Designing a nanobody against bacterial arsenate reductase

Target, arsenate reductase: MTVSILHNPRCSKSRATLALLDEHDVKVDVILYLEDTPSVDELKSIISKLGIEAHELIRFNESVAGDLGIKTTDERSQQEWIELMVNNPILIERPVVISSDKAAIGRPPENVLDII

Starting nanobody, numbered sequentially: EVQLVESGGGLVQPGGSLTLSCAASGSTSSIKWRAWYRQAPGKKRELVAEIVGGRIRIYMDSVKGRFTISRDNAKNSVYLQMNSLRAEDTAVYYCAAASIDTDDPSGWHWGQGTLVTVSS

In silico complex, binder last:
Amino acid sequence: MTVSILHNPRCSKSRATLALLDEHDVKVDVILYLEDTPSVDELKSIISKLGIEAHELIRFNESVAGDLGIKTTDERSQQEWIELMVNNPILIERPVVISSDKAAIGRPPENVLDII
Amino acid sequence: EVQLVESGGGLVQPGGSLTLSCAASGSTSSIKWRAWYRQAPGKKRELVAEIVGGRIRIYMDSVKGRFTISRDNAKNSVYLQMNSLRAEDTAVYYCAAASIDTDDPSGWHWGQGTLVTVSS
């Protein structure tokens, strides 16, 4: 079984999750999503697998969110939120581990053990 | 305290090779993440390669197949073998190390950098 991970090397939770997957001998396809950003359709699929609303994947504390004037109380469609994340990938919460039918956010890193 | 010391930079012709080394010293038991970054003039510092755990090696797309990151645990060192060098690889190369458990920028350790110049 191979999983994918949306990885940010500068994020400790992202590094810890990747190390945890390696410890469990899981094959990992690493996506440096800040440079190789998921498409709108790919992100829709990931959000569906996570079982959350699109806005729940957004890092509202990023300076970019302030620059864009977006807040947790902002009312936008799912499509609008996904497009914001695709156009501003730093907004995407990380790490996200994705299997064929499930996904988990590695916060804490151990959450990903539920889907491997 | 962790100290990182790079070596191996220099001037090389296009198509040539260099090996960069990064020795870690001090309180190294908690630094499980090792990486190489580079910064070209006027550009942001960017990831070149990283080692996570025992088996995971990650490379930026433009260096895949040309660069290899490796580690010697006995020497507390990581290496970057750079082959088929191009002018675009000209940059100051920095090694980095961090513990798993910090997002704080002060928890990252950086070397002083080693200059690689690819020019005929």

Every structure and every effect on binding described here is computed, not measured.

Q: Would the V52->K + I58->V variant outcompete the starting nanobody?

A: No, it is predicted to lose badly. In the binder's CDR2, V52 rests against target L18 and A19, and I58 against target V30 and L32. The variant cannot be placed reliably, possibly because lysine brings a charge into a nonpolar patch.

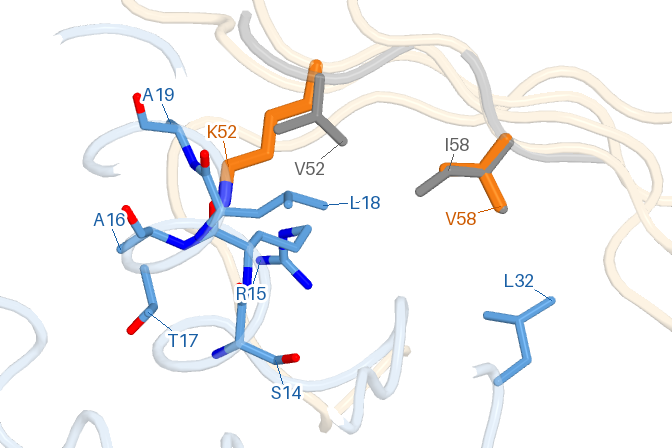
V52->K + I58->V overlaid on the earlier pose near target L18, A19 and L32, with old side chains gray, new ones orange and target residues blue. Here and below, any dashes link polar atoms that lie close in one sampled model; the description keeps to bonds found in a majority of the models.

Q: Evaluate W33->L + I58->T + I100->V: better binder, worse binder, or equivalent?

A: A far better predicted binder, which becomes the current lead. Binder L33 keeps target R15 but gives up P9, T58 still meets target V30 and L32, and V100 touches target R15 and A16 instead of A16 and A19. Binder I56 also reaches target V28, and W108 reaches target R15. Smaller side chains may let the loops settle closer, though no single change can be credited.

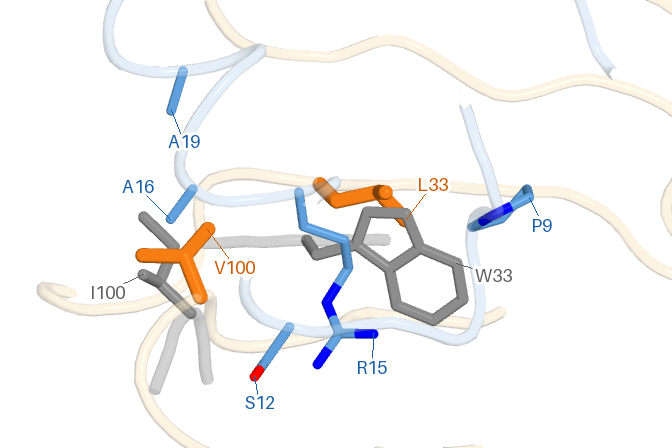
W33->L + I100->V near target P9, R15 and A16.

Q: Is binding preserved with S99->R + T102->N?

A: No, predicted binding is reduced. Binder N102 retains a backbone hydrogen bond to target R15, but R99 loses the one serine makes. Placing one arginine near another may be unfavorable.

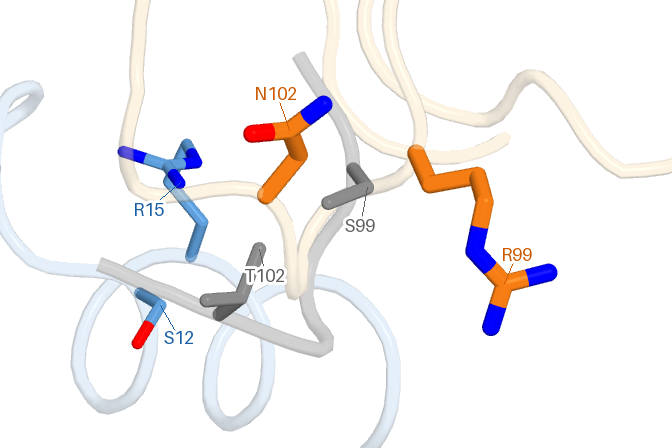
S99->R + T102->N near target S12 and R15.

Q: Would K32->N + V52->I + I56->V + D103->E outcompete the current lead?

A: No, it is expected to lose heavily, and it has no dependable bound structure. In the lead, binder I56 lies against target L18, D22 and V28, while D103 hydrogen-bonds to target S12. Shortening I56 could loosen that fit, but this round cannot separate the four changes.

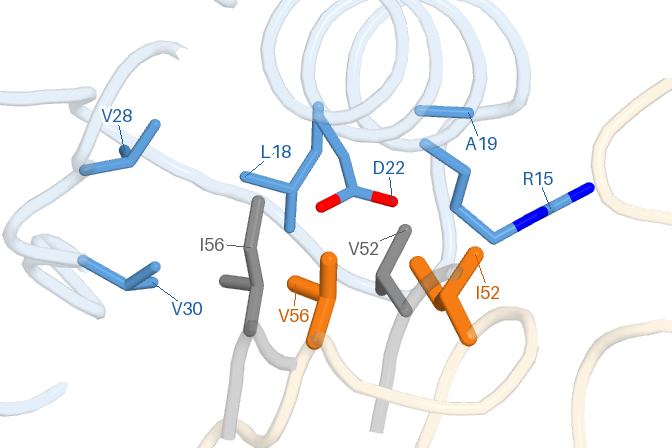
V52->I + I56->V near target L18, A19, D22 and V28.

Q: Is K32->D + L33->W + V100->I + D101->Y better, worse, or equivalent?

A: A far worse binder, by prediction. Binder position 32 loses target A19, and W108 loses target R15, although W33 and I100 both touch that arginine and Y101 meets target A16. The restored bulk may crowd the area around R15.

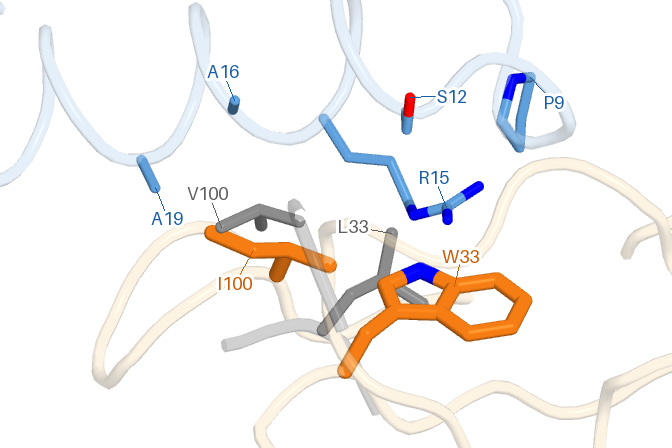
L33->W + V100->I near target P9, R15 and A16.

Q: Does binding survive V52->A + I56->P + D103->F?

A: No, modelled binding falls sharply, and the placement is uncertain. Alanine probably covers less of target L18 and A19, proline may distort CDR2, and phenylalanine cannot supply aspartate's side-chain hydrogen bonds to target S12.

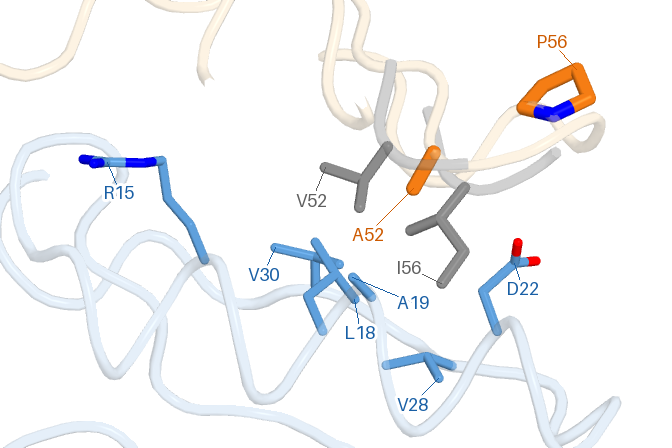
V52->A + I56->P near target L18, A19 and V28.

Q: Would E50->S + G54->Y + D101->P beat the current lead?

A: No, it is predicted to fall far behind, with no settled position on the target. In the lead, binder E50 hydrogen-bonds to target H7, and G54 makes a backbone hydrogen bond to target D22. Serine may be too short to reach, while tyrosine and proline could strain their loops.

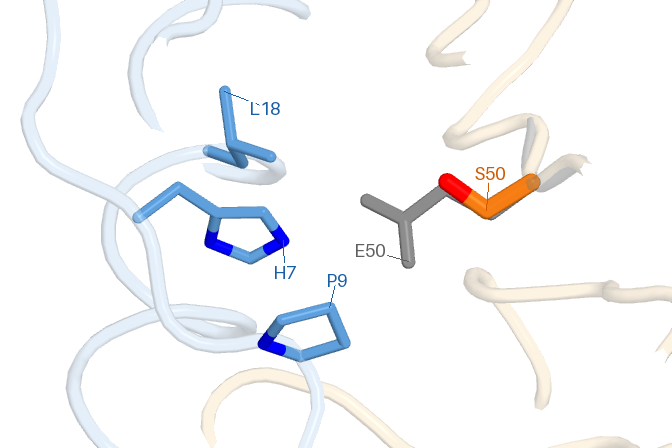
E50->S overlaid on the earlier pose near target H7 and P9.

Q: Evaluate G54->S + T58->I + V100->I: better, worse, or equivalent?

A: A worse predicted binder. All three positions keep their target partners: D22 for S54, V30 and L32 for I58, and R15 and A16 for I100. The contacts do not explain the decline.

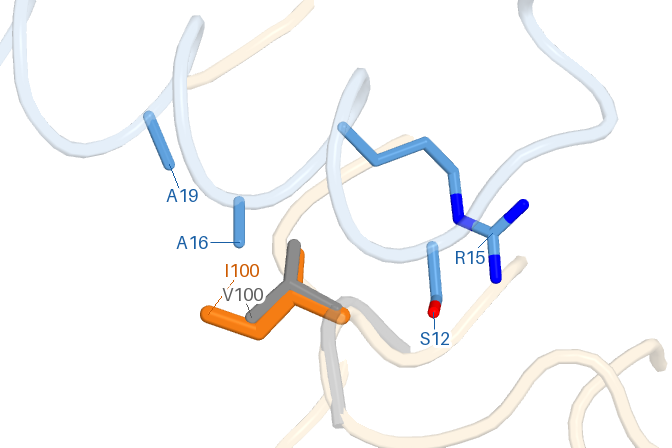
V100->I near target R15 and A16.

Q: Is binding preserved with K32->N + V52->I + G54->K + D103->E?

A: Preserved and improved in the prediction, making this the current lead. Binder I52 adds target R15 to L18 and A19, K54 keeps the backbone bond to target D22, and E103 trades hydrogen bonds with target S12 for a salt bridge to K13. Binder N32 lets go of target A19, and S99 loses its bond to target R15.

Three of these changes also appear in the fourth round, there with I56->V instead of G54->K. That suggests valine at 56 hurts, lysine at 54 helps, or both.

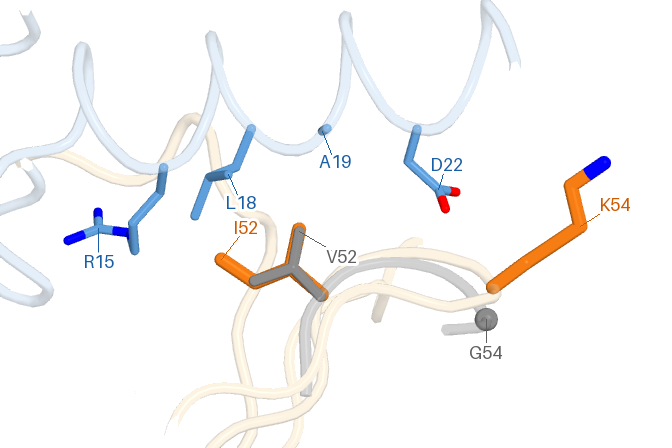
V52->I + G54->K near target R15, L18, A19 and D22.

Q: Would E50->D + Y59->R + T102->G outcompete the current lead?

A: No, it is expected to lose by a wide margin, and no reliable complex emerges. Aspartate may fall short of target H7, arginine adds charge near target L32, and glycine may loosen the backbone that bonds to target R15.

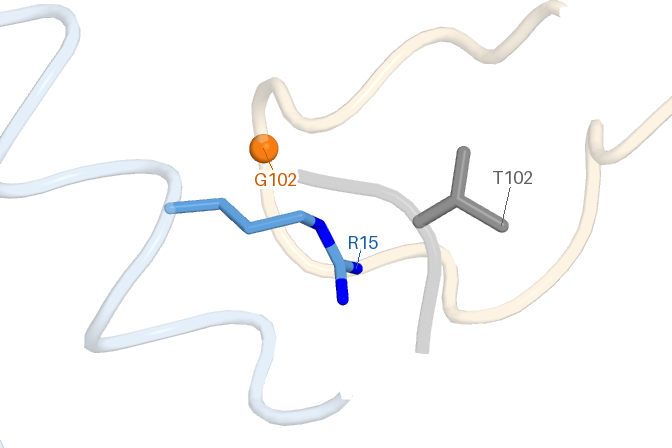
T102->G overlaid on the earlier pose near target R15.

Q: Is I52->F + K54->V + I56->M + D101->S better, worse, or equivalent?

A: A far worse computed binder, without a trustworthy placement. Binder I52 and I56 both contact target L18. An aromatic ring and a longer, flexible methionine may fit this helix less well than two branched isoleucines.

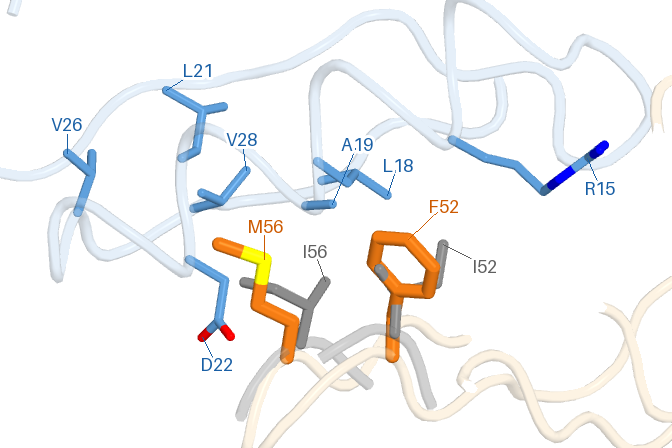
I52->F + I56->M near target L18, A19, D22 and V28.

Q: Does binding hold up with I52->F + K54->F + S99->M + W108->P?

A: No, it is predicted to drop steeply, and the bound arrangement is unresolved. Two phenylalanines may crowd the target helix around A19 and D22, while proline removes the broad ring that lies against target R15.

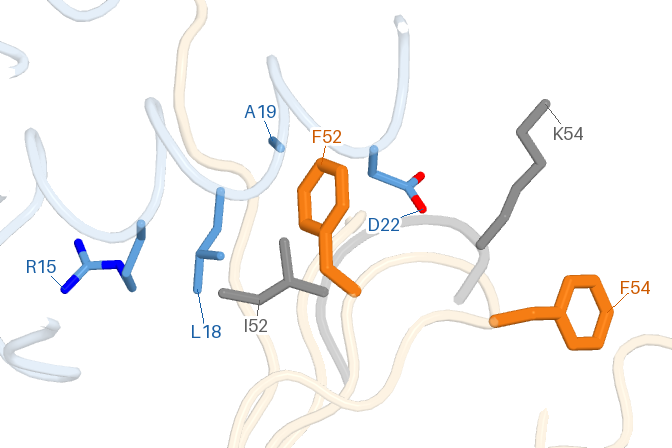
I52->F + K54->F overlaid on the earlier pose near target L18, A19 and D22.

Q: Would R55->N + D101->Y outcompete the current lead?

A: Yes, the prediction is that it would, and it takes over as lead. Binder N55 gives up arginine's salt bridges to target D22 and D25 but keeps a backbone bond to D22, and binder K54 now pairs with D25. Binder Y101 rests on target A16, which aspartate only grazes. Binder R45 gains a backbone bond to target R10, while L33 loses target R15 and E103 its bridge to target K13. Better coverage of the helix and the replacement salt bridge may outweigh those losses.

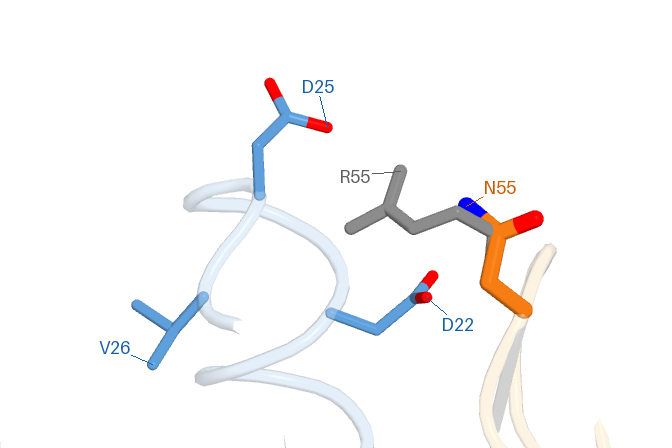
R55->N near target D22 and D25.

Q: Evaluate I52->G + E103->M: better, worse, or equivalent?

A: A far worse predicted binder, with no convincing fit. Glycine removes the side chain covering target R15, L18 and A19, probably leaving a gap. Methionine may also be a poorer neighbor for the polar target S12.

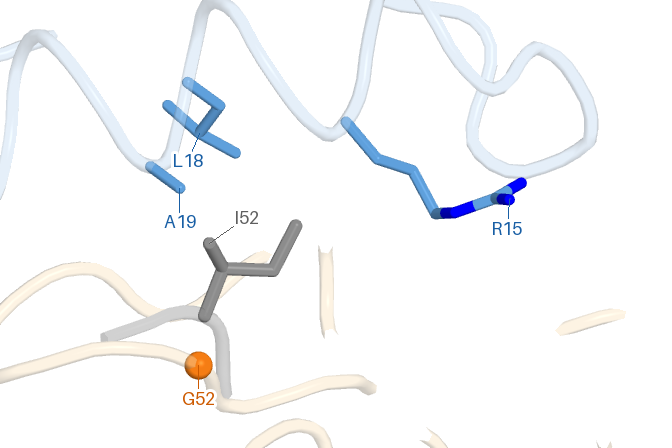
I52->G near target R15, L18 and A19.

Q: Is binding preserved with I52->T + Y59->L + Y101->F?

A: No, computed binding is greatly reduced, and the new contacts cannot be read reliably. Threonine is smaller and more polar than isoleucine, so it may suit target L18 and A19 poorly. Losing the binder's tyrosines near target L32 and A16 could also matter.

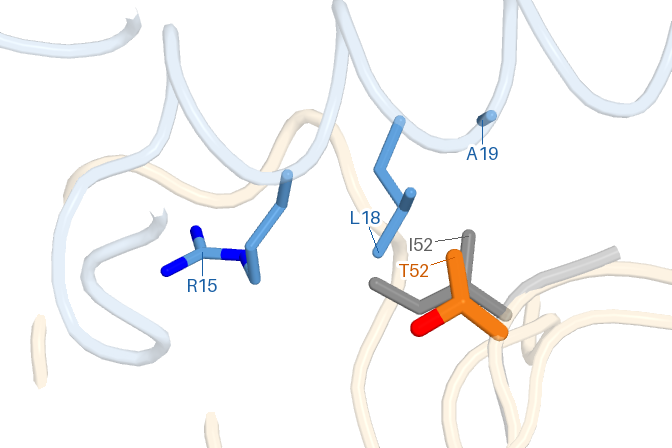
I52->T near target R15, L18 and A19.

Q: Would K54->G + T58->I + V100->I + E103->D beat the current lead?

A: No, it is predicted to lose heavily. Binder D103 regains hydrogen bonds to target S12, but G54 loses target D22 and D25, and I100 loses target A16 and A19. Although I58 keeps its partners, binder E50 no longer bonds to target H7 and I52 leaves target L18, suggesting that CDR2 sits less well.

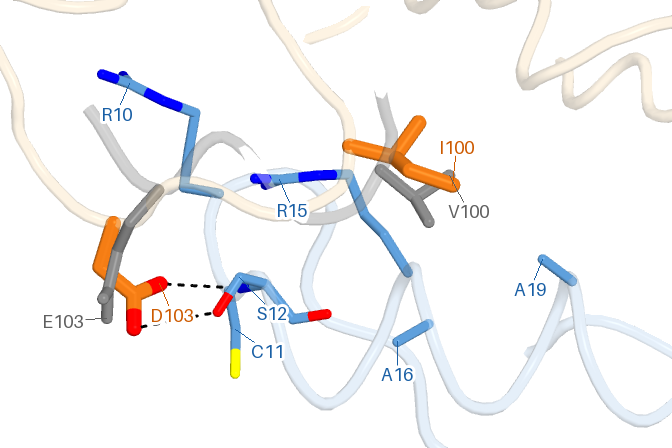
V100->I + E103->D near target S12, R15, A16 and A19.

Q: Is I31->L + I56->V + T102->V + W108->G better, worse, or equivalent?

A: A far worse binder, as modelled. Binder V56 falls short of target V28, G108 loses target R15, and R45 loses its bond to target R10. Binder position 31 has no lasting contact either way, and V102 keeps its backbone bond to target R15, so the shortened side chains are the likelier causes.

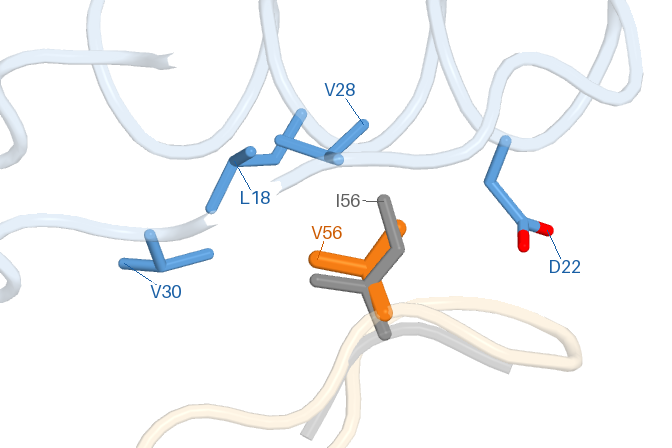
I56->V near target L18, D22 and V28.

The best design overall is the lead formed by R55->N + D101->Y, predicted to bind far better than the start: EVQLVESGGGLVQPGGSLTLSCAASGSTSSINLRAWYRQAPGKKRELVAEIIGKNIRTYMDSVKGRFTISRDNAKNSVYLQMNSLRAEDTAVYYCAAASVYTEDPSGWHWGQGTLVTVSS

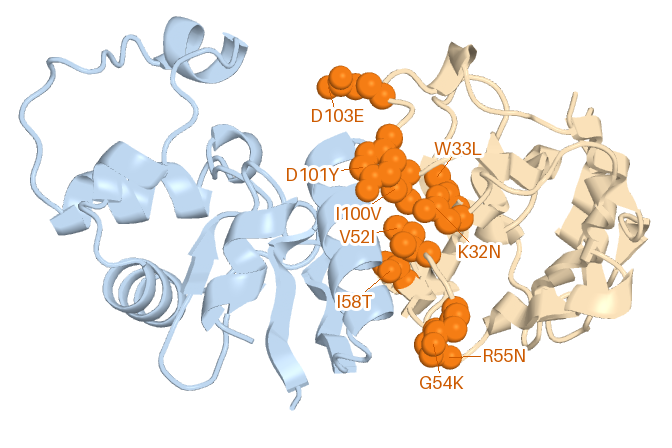
The final complex, with the target pale blue, the binder pale orange and side chains that differ from the start as orange spheres.

The predictions favor a binder that covers the target helix from R15 to D22 with medium, branched side chains: isoleucine at 52 and 56, and valine at 100. Target R15 also takes backbone hydrogen bonds from binder 100 and 102 and contact from W108. Around this core, they favor binder E50 for target H7, T58 for target V30 and L32, Y101 for target A16, and K54 with N55 for the acidic target D22 and D25.

Because the changes come in groups, each preference is an inference. With that caution, the predictions argue against charged, polar, tiny or aromatic residues at binder 52, shortening E50, replacing I56 or W108, and restoring the larger side chains at 33, 58 and 100.